The starting design is a 68-residue helical minibinder, modelled against an ASCH domain-containing protein from Bacillota.

Target sequence: MSKIIYELKMFSSNLIKEPEFIIDGMKNILKIEGYDDEGRINKVKVELDSVLCYKKTSTRFTPKLYDSYDKIVELLDSDWSNELKAINNEYYDFWKPKHFILFLDGIGMYEFIACEIEINEYE

Starting binder sequence: GPSAEEVLVLARKALDDGDYELFYMFAKLAQKMAKEEGDEELIAIHRDLVAELAERSGSDYYAADLPL

This is the structural model for those sequences.
Amino acid sequence: MSKIIYELKMFSSNLIKEPEFIIDGMKNILKIEGYDDEGRINKVKVELDSVLCYKKTSTRFTPKLYDSYDKIVELLDSDWSNELKAINNEYYDFWKPKHFILFLDGIGMYEFIACEIEINEYE
Amino acid sequence: GPSAEEVLVLARKALDDGDYELFYMFAKLAQKMAKEEGDEELIAIHRDLVAELAERSGSDYYAADLPL
């Protein structure tokens, strides 16, 4: 079961450049820049905080999208999150980490187990 | 679930143990809870802990990411 958090206005098939991925302590920042359906430039910054795990899987090895094509989706029942809780369960439910995914055409799927997410369009 | 005071106690313990990642996670949670409750005393305590982290770690890295 999944929940759409945010829909990109640009198309990942029409990005201006490869997404920029920055690791800053316990923050992960993903910057995406591309053309929307009106041909205008759209820039999005996805900021994840208190990140426990992250991974990027290439398109060819991504088995299921969970409706995350150009959409940030939260997986509400995550095997990966359950595995992390099994490793260290003492305070896991205090933080209530969430599993976020985003599939970008021609690039692959970004996935995060994180406590917070903030998404901003910028100039 | 835990109270903001309980989380701050855990943050203090993590800081005293030198576990700065654990401190970050508890401090961030405590700040969120304190702001949602409007508890000015807890917000002030959180601010003091973040300042102590910057001093003890010799780095502003975690402190710069914990807004006050």
């Amino acid at each position: 079961m999944s929940k759409i958090i945010y829909e990109l206005k640009m198309f990942s098939s029409n990005l201006i450049k490869e997404p920029e991925f920055i690791i800053d302590g316990m923050k992960n920042i993903l910057k995406i820049e591309g053309y929307d359906d009106e041909g205008r430039i759209n820039k999005v910054k996805v900021e994840l905080d208190s990140v426990l795990c992250y991974k990027k899987t290439s398109t060819r090895f991504t088995p299921k999208l969970y409706d995350s094509y150009d959409k940030i989706v939260e997986l509400l029942d995550s095997d990966w999150s359950n595995e992390l809780k099994a490793i260290n369960n003492e305070y896991y439910d205090f933080w209530k980490p969430k599993h976020f995914i985003l599939f970008l055409d021609g690039i692959g799927m970004y996935e995060f187990i994180a406590c917070e997410i903030e998404i901003n369009e910028y100039e | 679930g835990p109270s903001a005071e309980e989380v701050l106690v855990l943050a203090r313990k993590a800081l005293d143990d030198g576990d700065y990642e654990l401190f970050y996670m508890f401090a961030k949670l405590a700040q969120k809870m304190a702001k949602e409750e409007g508890d000015e005393e807890l917000i002030a305590i959180h601010r003091d802990l973040v300042a102590e982290l910057a001093e003890r770690s010799g780095s502003d890295y975690y402190a710069a990411d914990l807004p006050l």

Every structure and outcome here is a computed prediction, and none has been tested in the laboratory.

The binder's second helix supplies most of the interface. Its L22, M25, F26 and L29, joined by P2 and L10 from earlier in the chain, cover an aromatic patch formed by target Y91, F94 and W95. Binder Y24 lies against target M26 and hydrogen bonds to target D49, while binder K28 and K32 form salt bridges with target D49 and E116, respectively. In the binder's tail, Y61 and D65 meet target D24, G25 and K27.

Each variant is compared with the parent sequence, meaning the best design up to that point.

## Variant 1: Y61T

Is complex formation favoured or disfavoured by Y61T? Neither; predicted binding is about the same. The tyrosine rests on target D24 and G25 and hydrogen bonds to the G25 backbone, whereas threonine only grazes both residues. Those contacts appear dispensable, and the starting design remains the parent.

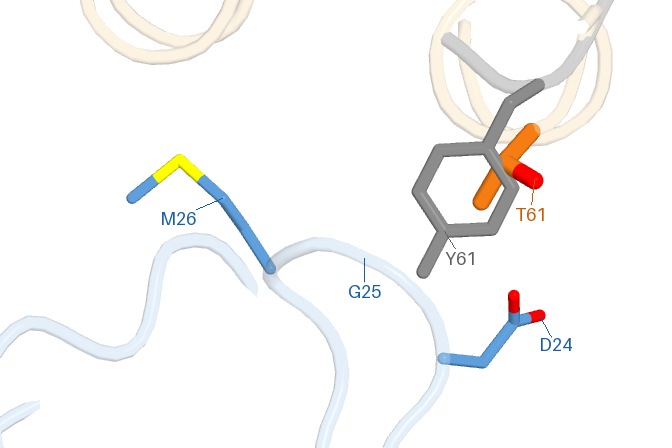
Y61T beside target D24, G25 and M26, with the old side chain gray, the new one orange and target residues blue. In every panel, a dashed line is a polar contact in that particular model; the discussion ignores those that don't recur across predictions.

## Variant 2: Y24F and K32R

Does predicted binding rise after Y24F and K32R? No, it falls sharply, and the binder cannot be placed reliably. Phenylalanine lacks the hydroxyl for a hydrogen bond to target D49, while arginine retains the charge that pairs with target E116. Chemistry casts more suspicion on Y24F, but this variant cannot separate the swaps. Both are dropped.

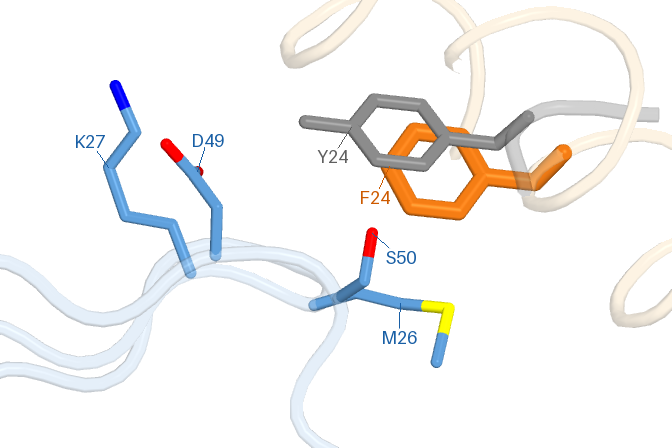
Y24F with target M26, K27, D49 and S50.

## Variant 3: E6Q and F26R

What is the verdict on E6Q with F26R? Strongly detrimental in the prediction, with no dependable bound arrangement. Binder E6 has no lasting target contact, but F26 sits against target Y91 and W95. Burying a charge there is plausibly costly, though E6Q may contribute too. Neither is kept.

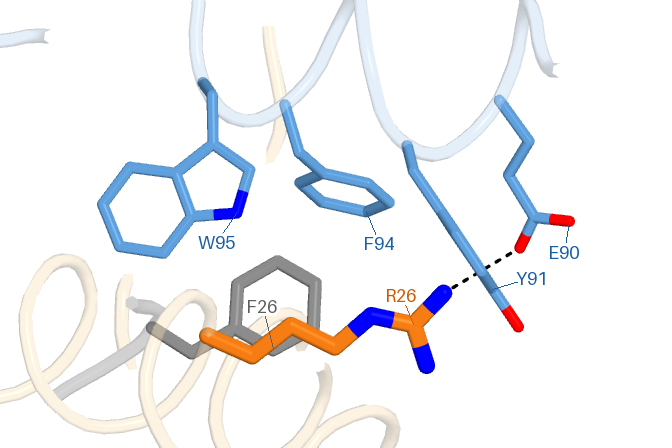
F26R with target E90, Y91, F94 and W95.

## Variant 4: Y24Q and L29F

Is the variant with Y24Q and L29F predicted to bind more strongly? No, it appears to bind far more weakly and is set aside. Glutamine replaces the ring that meets target M26 and D49, and phenylalanine adds bulk where leucine touches target F94 and W95. The binder's placement becomes too uncertain to show the new contacts.

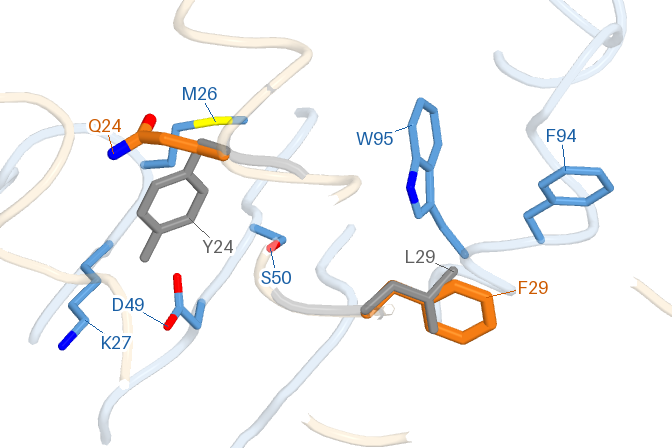
Y24Q and L29F, overlaid on the parent's pose, near target M26, D49, F94 and W95.

## Variant 5: L29P

Is the design a worse binder than its parent after L29P? No, it is predicted to bind far better. Leucine touches target F94 and W95, and proline touches only F94. However, binder V7, F26 and M33 now reach F94 too, while L10 loses it.

Proline usually disturbs a helix because it cannot donate a backbone hydrogen bond. Here its compact ring, or a small bend in the helix, may let target F94 settle among more neighbours. L29P enters the parent sequence.

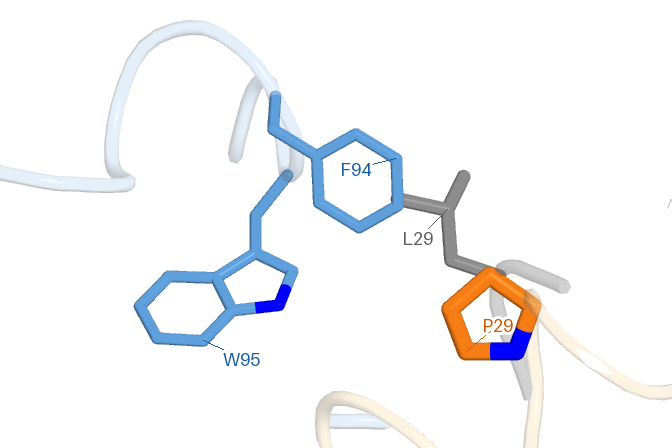
L29P beside target F94 and W95.

## Variant 6: Y24R

Would replacing the parent sequence with the Y24R variant improve the binder? No, it is a large predicted setback, and no trustworthy complex emerges. Arginine could in principle pair with target D49, but its flexible chain seems a poor substitute for a ring that lies on target M26 while presenting a hydroxyl. Tyrosine stays.

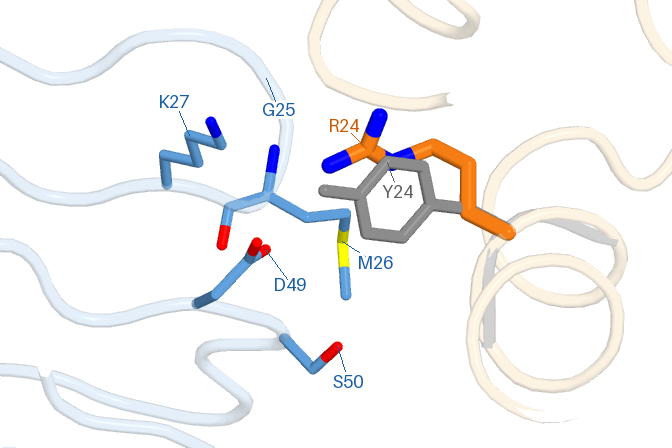
Y24R, overlaid on the parent's pose, near target M26, K27, D49 and S50.

## Variant 7: D65Q

Does D65Q favour or disfavour complex formation? Neither, according to the prediction. The aspartate touches target K27 but sits near the like charge of target D24. Glutamine removes that charge, keeps the K27 contact and hydrogen bonds to the backbone of target D24 and M26, while binder Y62 leaves target G25. The changes bring no net gain, so the parent stands.

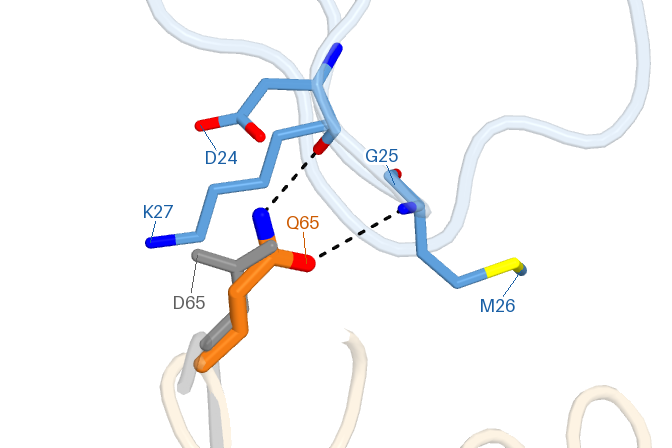
D65Q with target D24, G25, M26 and K27.

## Variant 8: A64K

Does computed binding rise after A64K? Yes, it rises. Alanine makes no consistent contact, whereas lysine reaches target D24 and forms a salt bridge. Binder D65 also gains one with target K27, although binder K28 loses a bridge to target E116 and Y62 loses contact with target G25. Two complementary charge pairs probably help secure the tail. A64K joins L29P in the parent sequence.

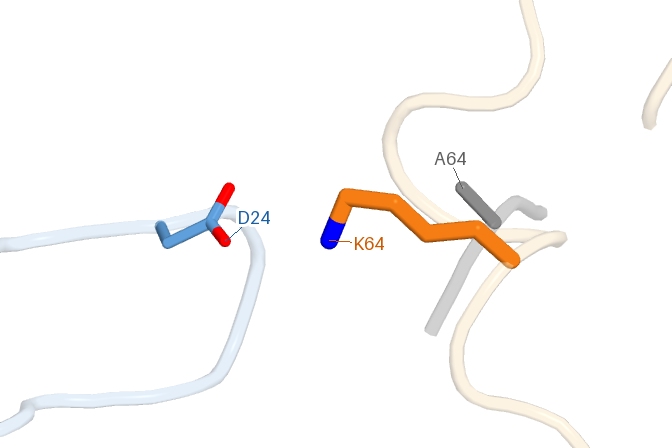
A64K beside target D24.

## Variant 9: Y24D and F26M

What is the verdict on Y24D with F26M? Highly detrimental to predicted binding, leaving the binder without a reliable position. Y24D trades a hydrogen bond to target D49 for a potentially repulsive charge. F26M removes a ring that touches target Y91, F94 and W95. Either could be responsible, and neither is carried forward.

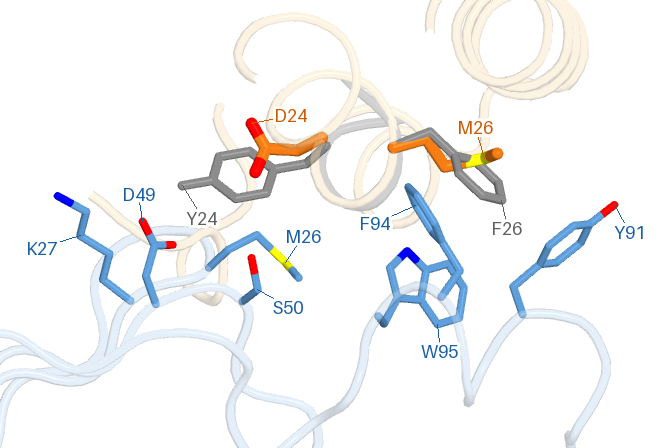
Y24D and F26M, overlaid on the parent's pose, near target M26, D49, Y91, F94 and W95.

## Variant 10: D65H

Is the D65H variant predicted to bind more strongly? No, it appears comparable. Histidine gives up the salt bridge to target K27 but still touches that residue, and it adds packing and hydrogen bonds with target D24. One set of interactions seems to offset the other, and the parent keeps D65.

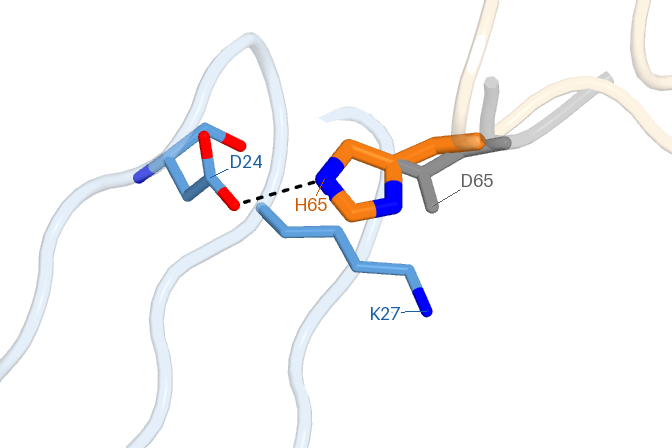
D65H with target D24 and K27.

## Variant 11: L22V

Does L22V make a worse binder than the parent sequence? No, modelled binding is about the same. The shorter valine loses leucine's contact with target W95, while binder Y62 regains target G25. Binder M25 and F26 still cover W95, which may explain the tolerance. The swap is not adopted.

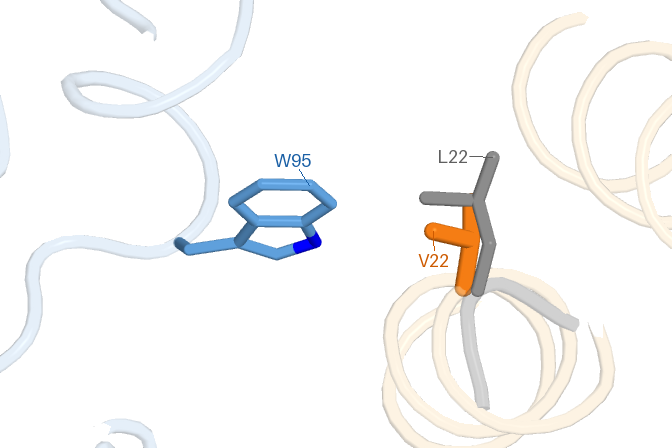
L22V beside target W95.

## Variant 12: P29F

Would moving to the P29F variant improve the binder? No, it is a predicted setback. Phenylalanine touches target W95 and C115 as well as the F94 that proline meets, but binder F26 loses its contact with F94. The larger ring may spoil the surrounding fit even as it reaches more of the target. Proline stays.

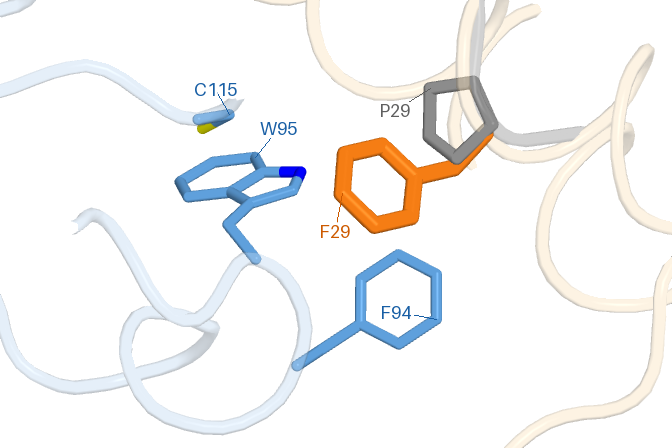
P29F with target F94, W95 and C115.

## Variant 13: Y24F

Is complex formation favoured or disfavoured by Y24F alone? Strongly disfavoured in the prediction. The ring still lies on target M26 and now touches S50, but its packing and hydrogen bond with target D49 vanish. Binder L22 replaces L10 against target Y91, and Y61 loses its hydrogen bond to target G25.

Only a hydroxyl has been removed, which suggests that its bond to D49 helps position the wider interface. The parent retains Y24.

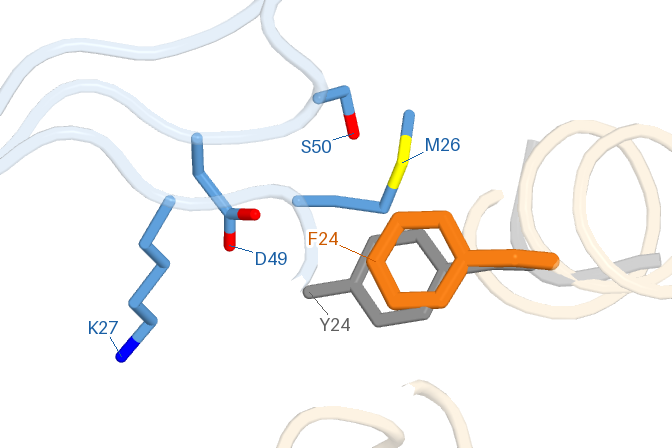
Y24F beside target M26, K27, D49 and S50.

## Variant 14: V7I

Does predicted binding rise after V7I? No, it stays flat. Both side chains rest on target F94. Binder F26 loses F94 while Y62 gains target G25, so the F26 contact with F94 does not seem essential by itself. The parent is unchanged.

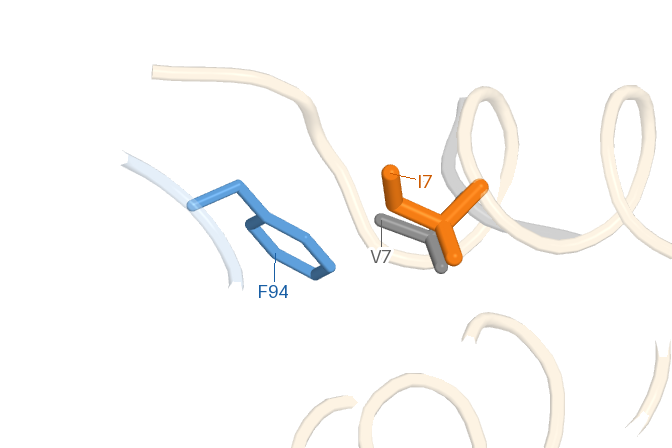
V7I beside target F94.

## Variant 15: Y24E and Y61P

What is the verdict on Y24E with Y61P? Severely detrimental to computed binding, with no convincing bound structure. Glutamate would put a negative charge where tyrosine bonds to target D49. Proline removes the ring lying on target D24 and G25 and restricts the tail's backbone. Their separate effects are unknown, and both are discarded.

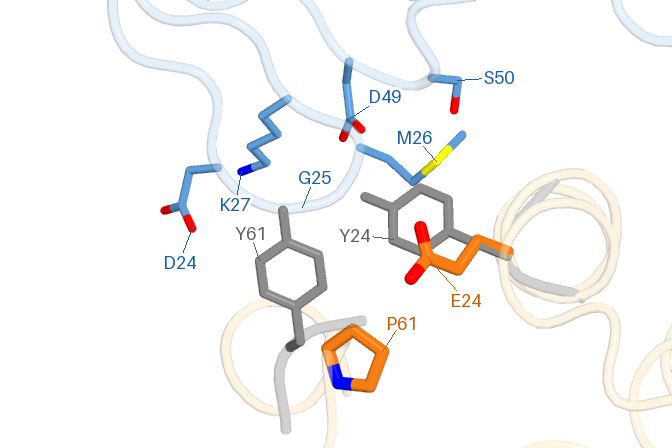
Y24E and Y61P, overlaid on the parent's pose, near target D24, G25, M26 and D49.

## Variant 16: K28Q

Is the K28Q variant predicted to bind more strongly? No, it appears to bind more weakly. Lysine lies against target D49 and forms a salt bridge with it, whereas neutral glutamine merely brushes target D49, S50 and E116. This acidic area seems to reward a positive charge, and lysine is retained.

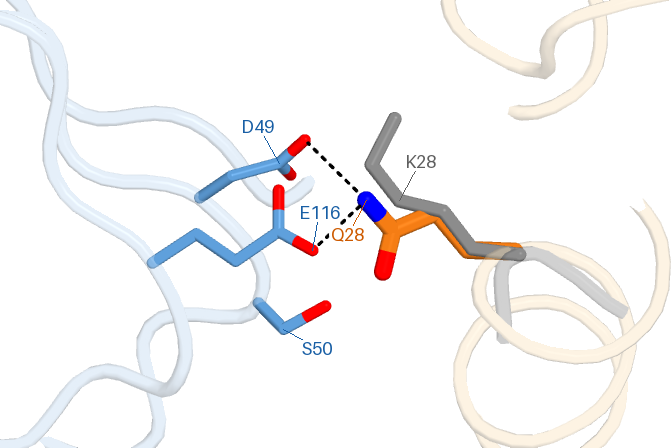
K28Q with target D49, S50 and E116.

## Variant 17: K28G

Is the design a worse binder than its parent after K28G? Yes, it is predicted to bind far worse. Glycine loses the salt bridge to target D49 and offers no stable contact instead. Binder Y24 also stops packing against D49, and L10 leaves target Y91. These wider losses, and glycine's tendency to loosen helices, may explain why it costs more than glutamine. The parent stands.

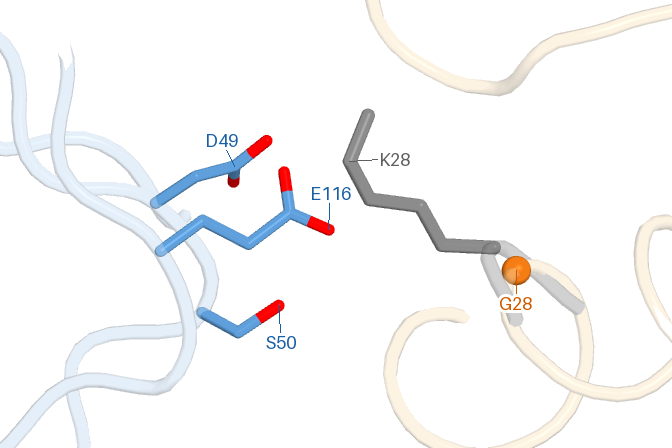
K28G with target D49, S50 and E116.

## Variant 18: R56Q and Y61T

Would adopting R56Q and Y61T improve on the parent sequence? Yes, it is a predicted improvement. Binder position 56, in the third helix, has no persistent target contact before or after. T61 gives up tyrosine's packing and hydrogen bond and only skims target G25, which binder Y62 now rests against.

The contacts do not clearly explain the gain. Y61T alone is neutral in the starting design, but this parent differs, so neither swap can take sole credit. Both are carried forward.

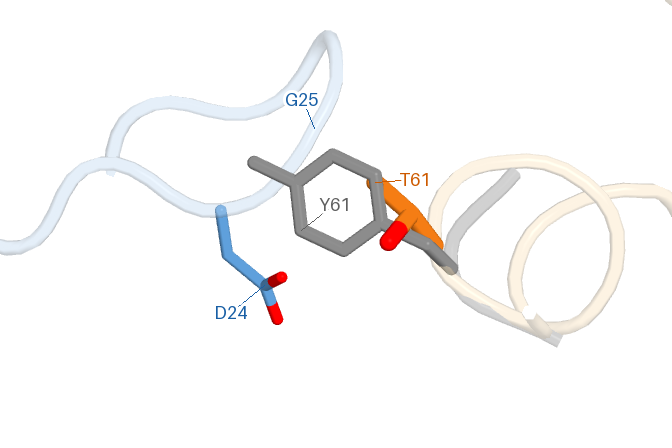
Y61T beside target D24 and G25.

## Variant 19: D65H

Is complex formation favoured or disfavoured by D65H in this parent? Neither; predicted binding is essentially unaffected. Histidine replaces the like-charge encounter with target D24 with packing and a hydrogen bond. It still touches target K27 but forfeits that salt bridge. The trade again looks even, and D65 stays.

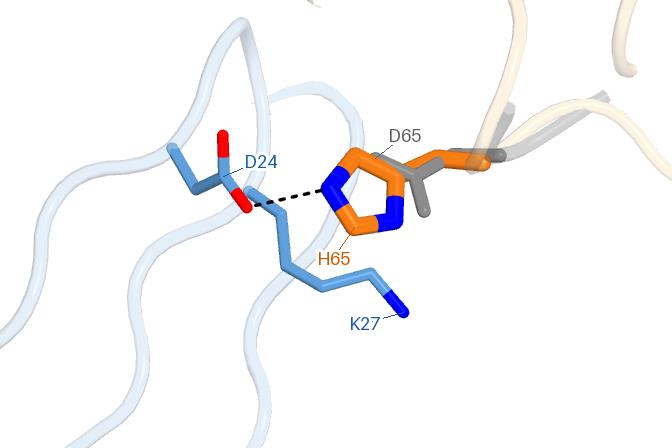
D65H beside target D24 and K27.

## What this target wants from a binder

The best design overall carries L29P, R56Q, Y61T and A64K. It is predicted to bind far better than the start, and its interface is modelled with confidence.

Final binder sequence: GPSAEEVLVLARKALDDGDYELFYMFAKPAQKMAKEEGDEELIAIHRDLVAELAEQSGSDTYAKDLPL

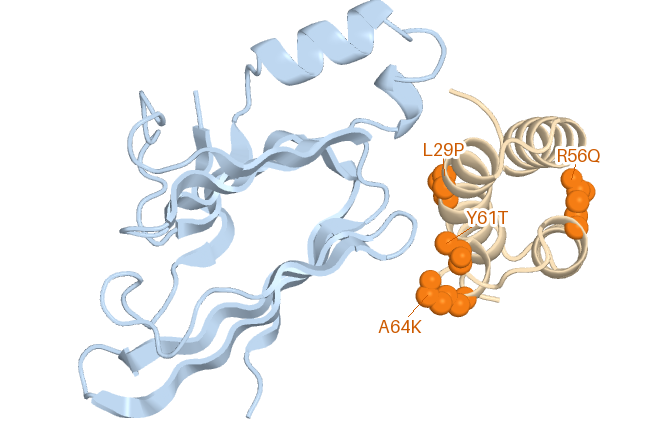
The whole final complex, with the target pale blue, the binder pale orange and side chains that differ from the start as orange spheres.

The predictions favour tyrosine at binder position 24 and lysine at 28, both engaging target D49. Every variant lacking Y24 fares far worse, even when only its hydroxyl is missing, and both uncharged replacements for K28 weaken predicted binding.

Against target Y91, F94 and W95, they favour a hydrophobic surface with a compact proline at binder position 29, surrounded by V7, L10, M25, F26 and M33. F26 looks worth preserving, although it is only ever changed alongside another residue. In the tail, they favour lysine at 64, opposite target D24. Binder positions 7, 22, 61 and 65 tolerate the single swaps tried.

The predictions argue against replacing binder Y24, removing the charge at 28, or filling position 29 with leucine or phenylalanine. More tentatively, they discourage placing a charge at binder position 26, against the target's aromatic patch.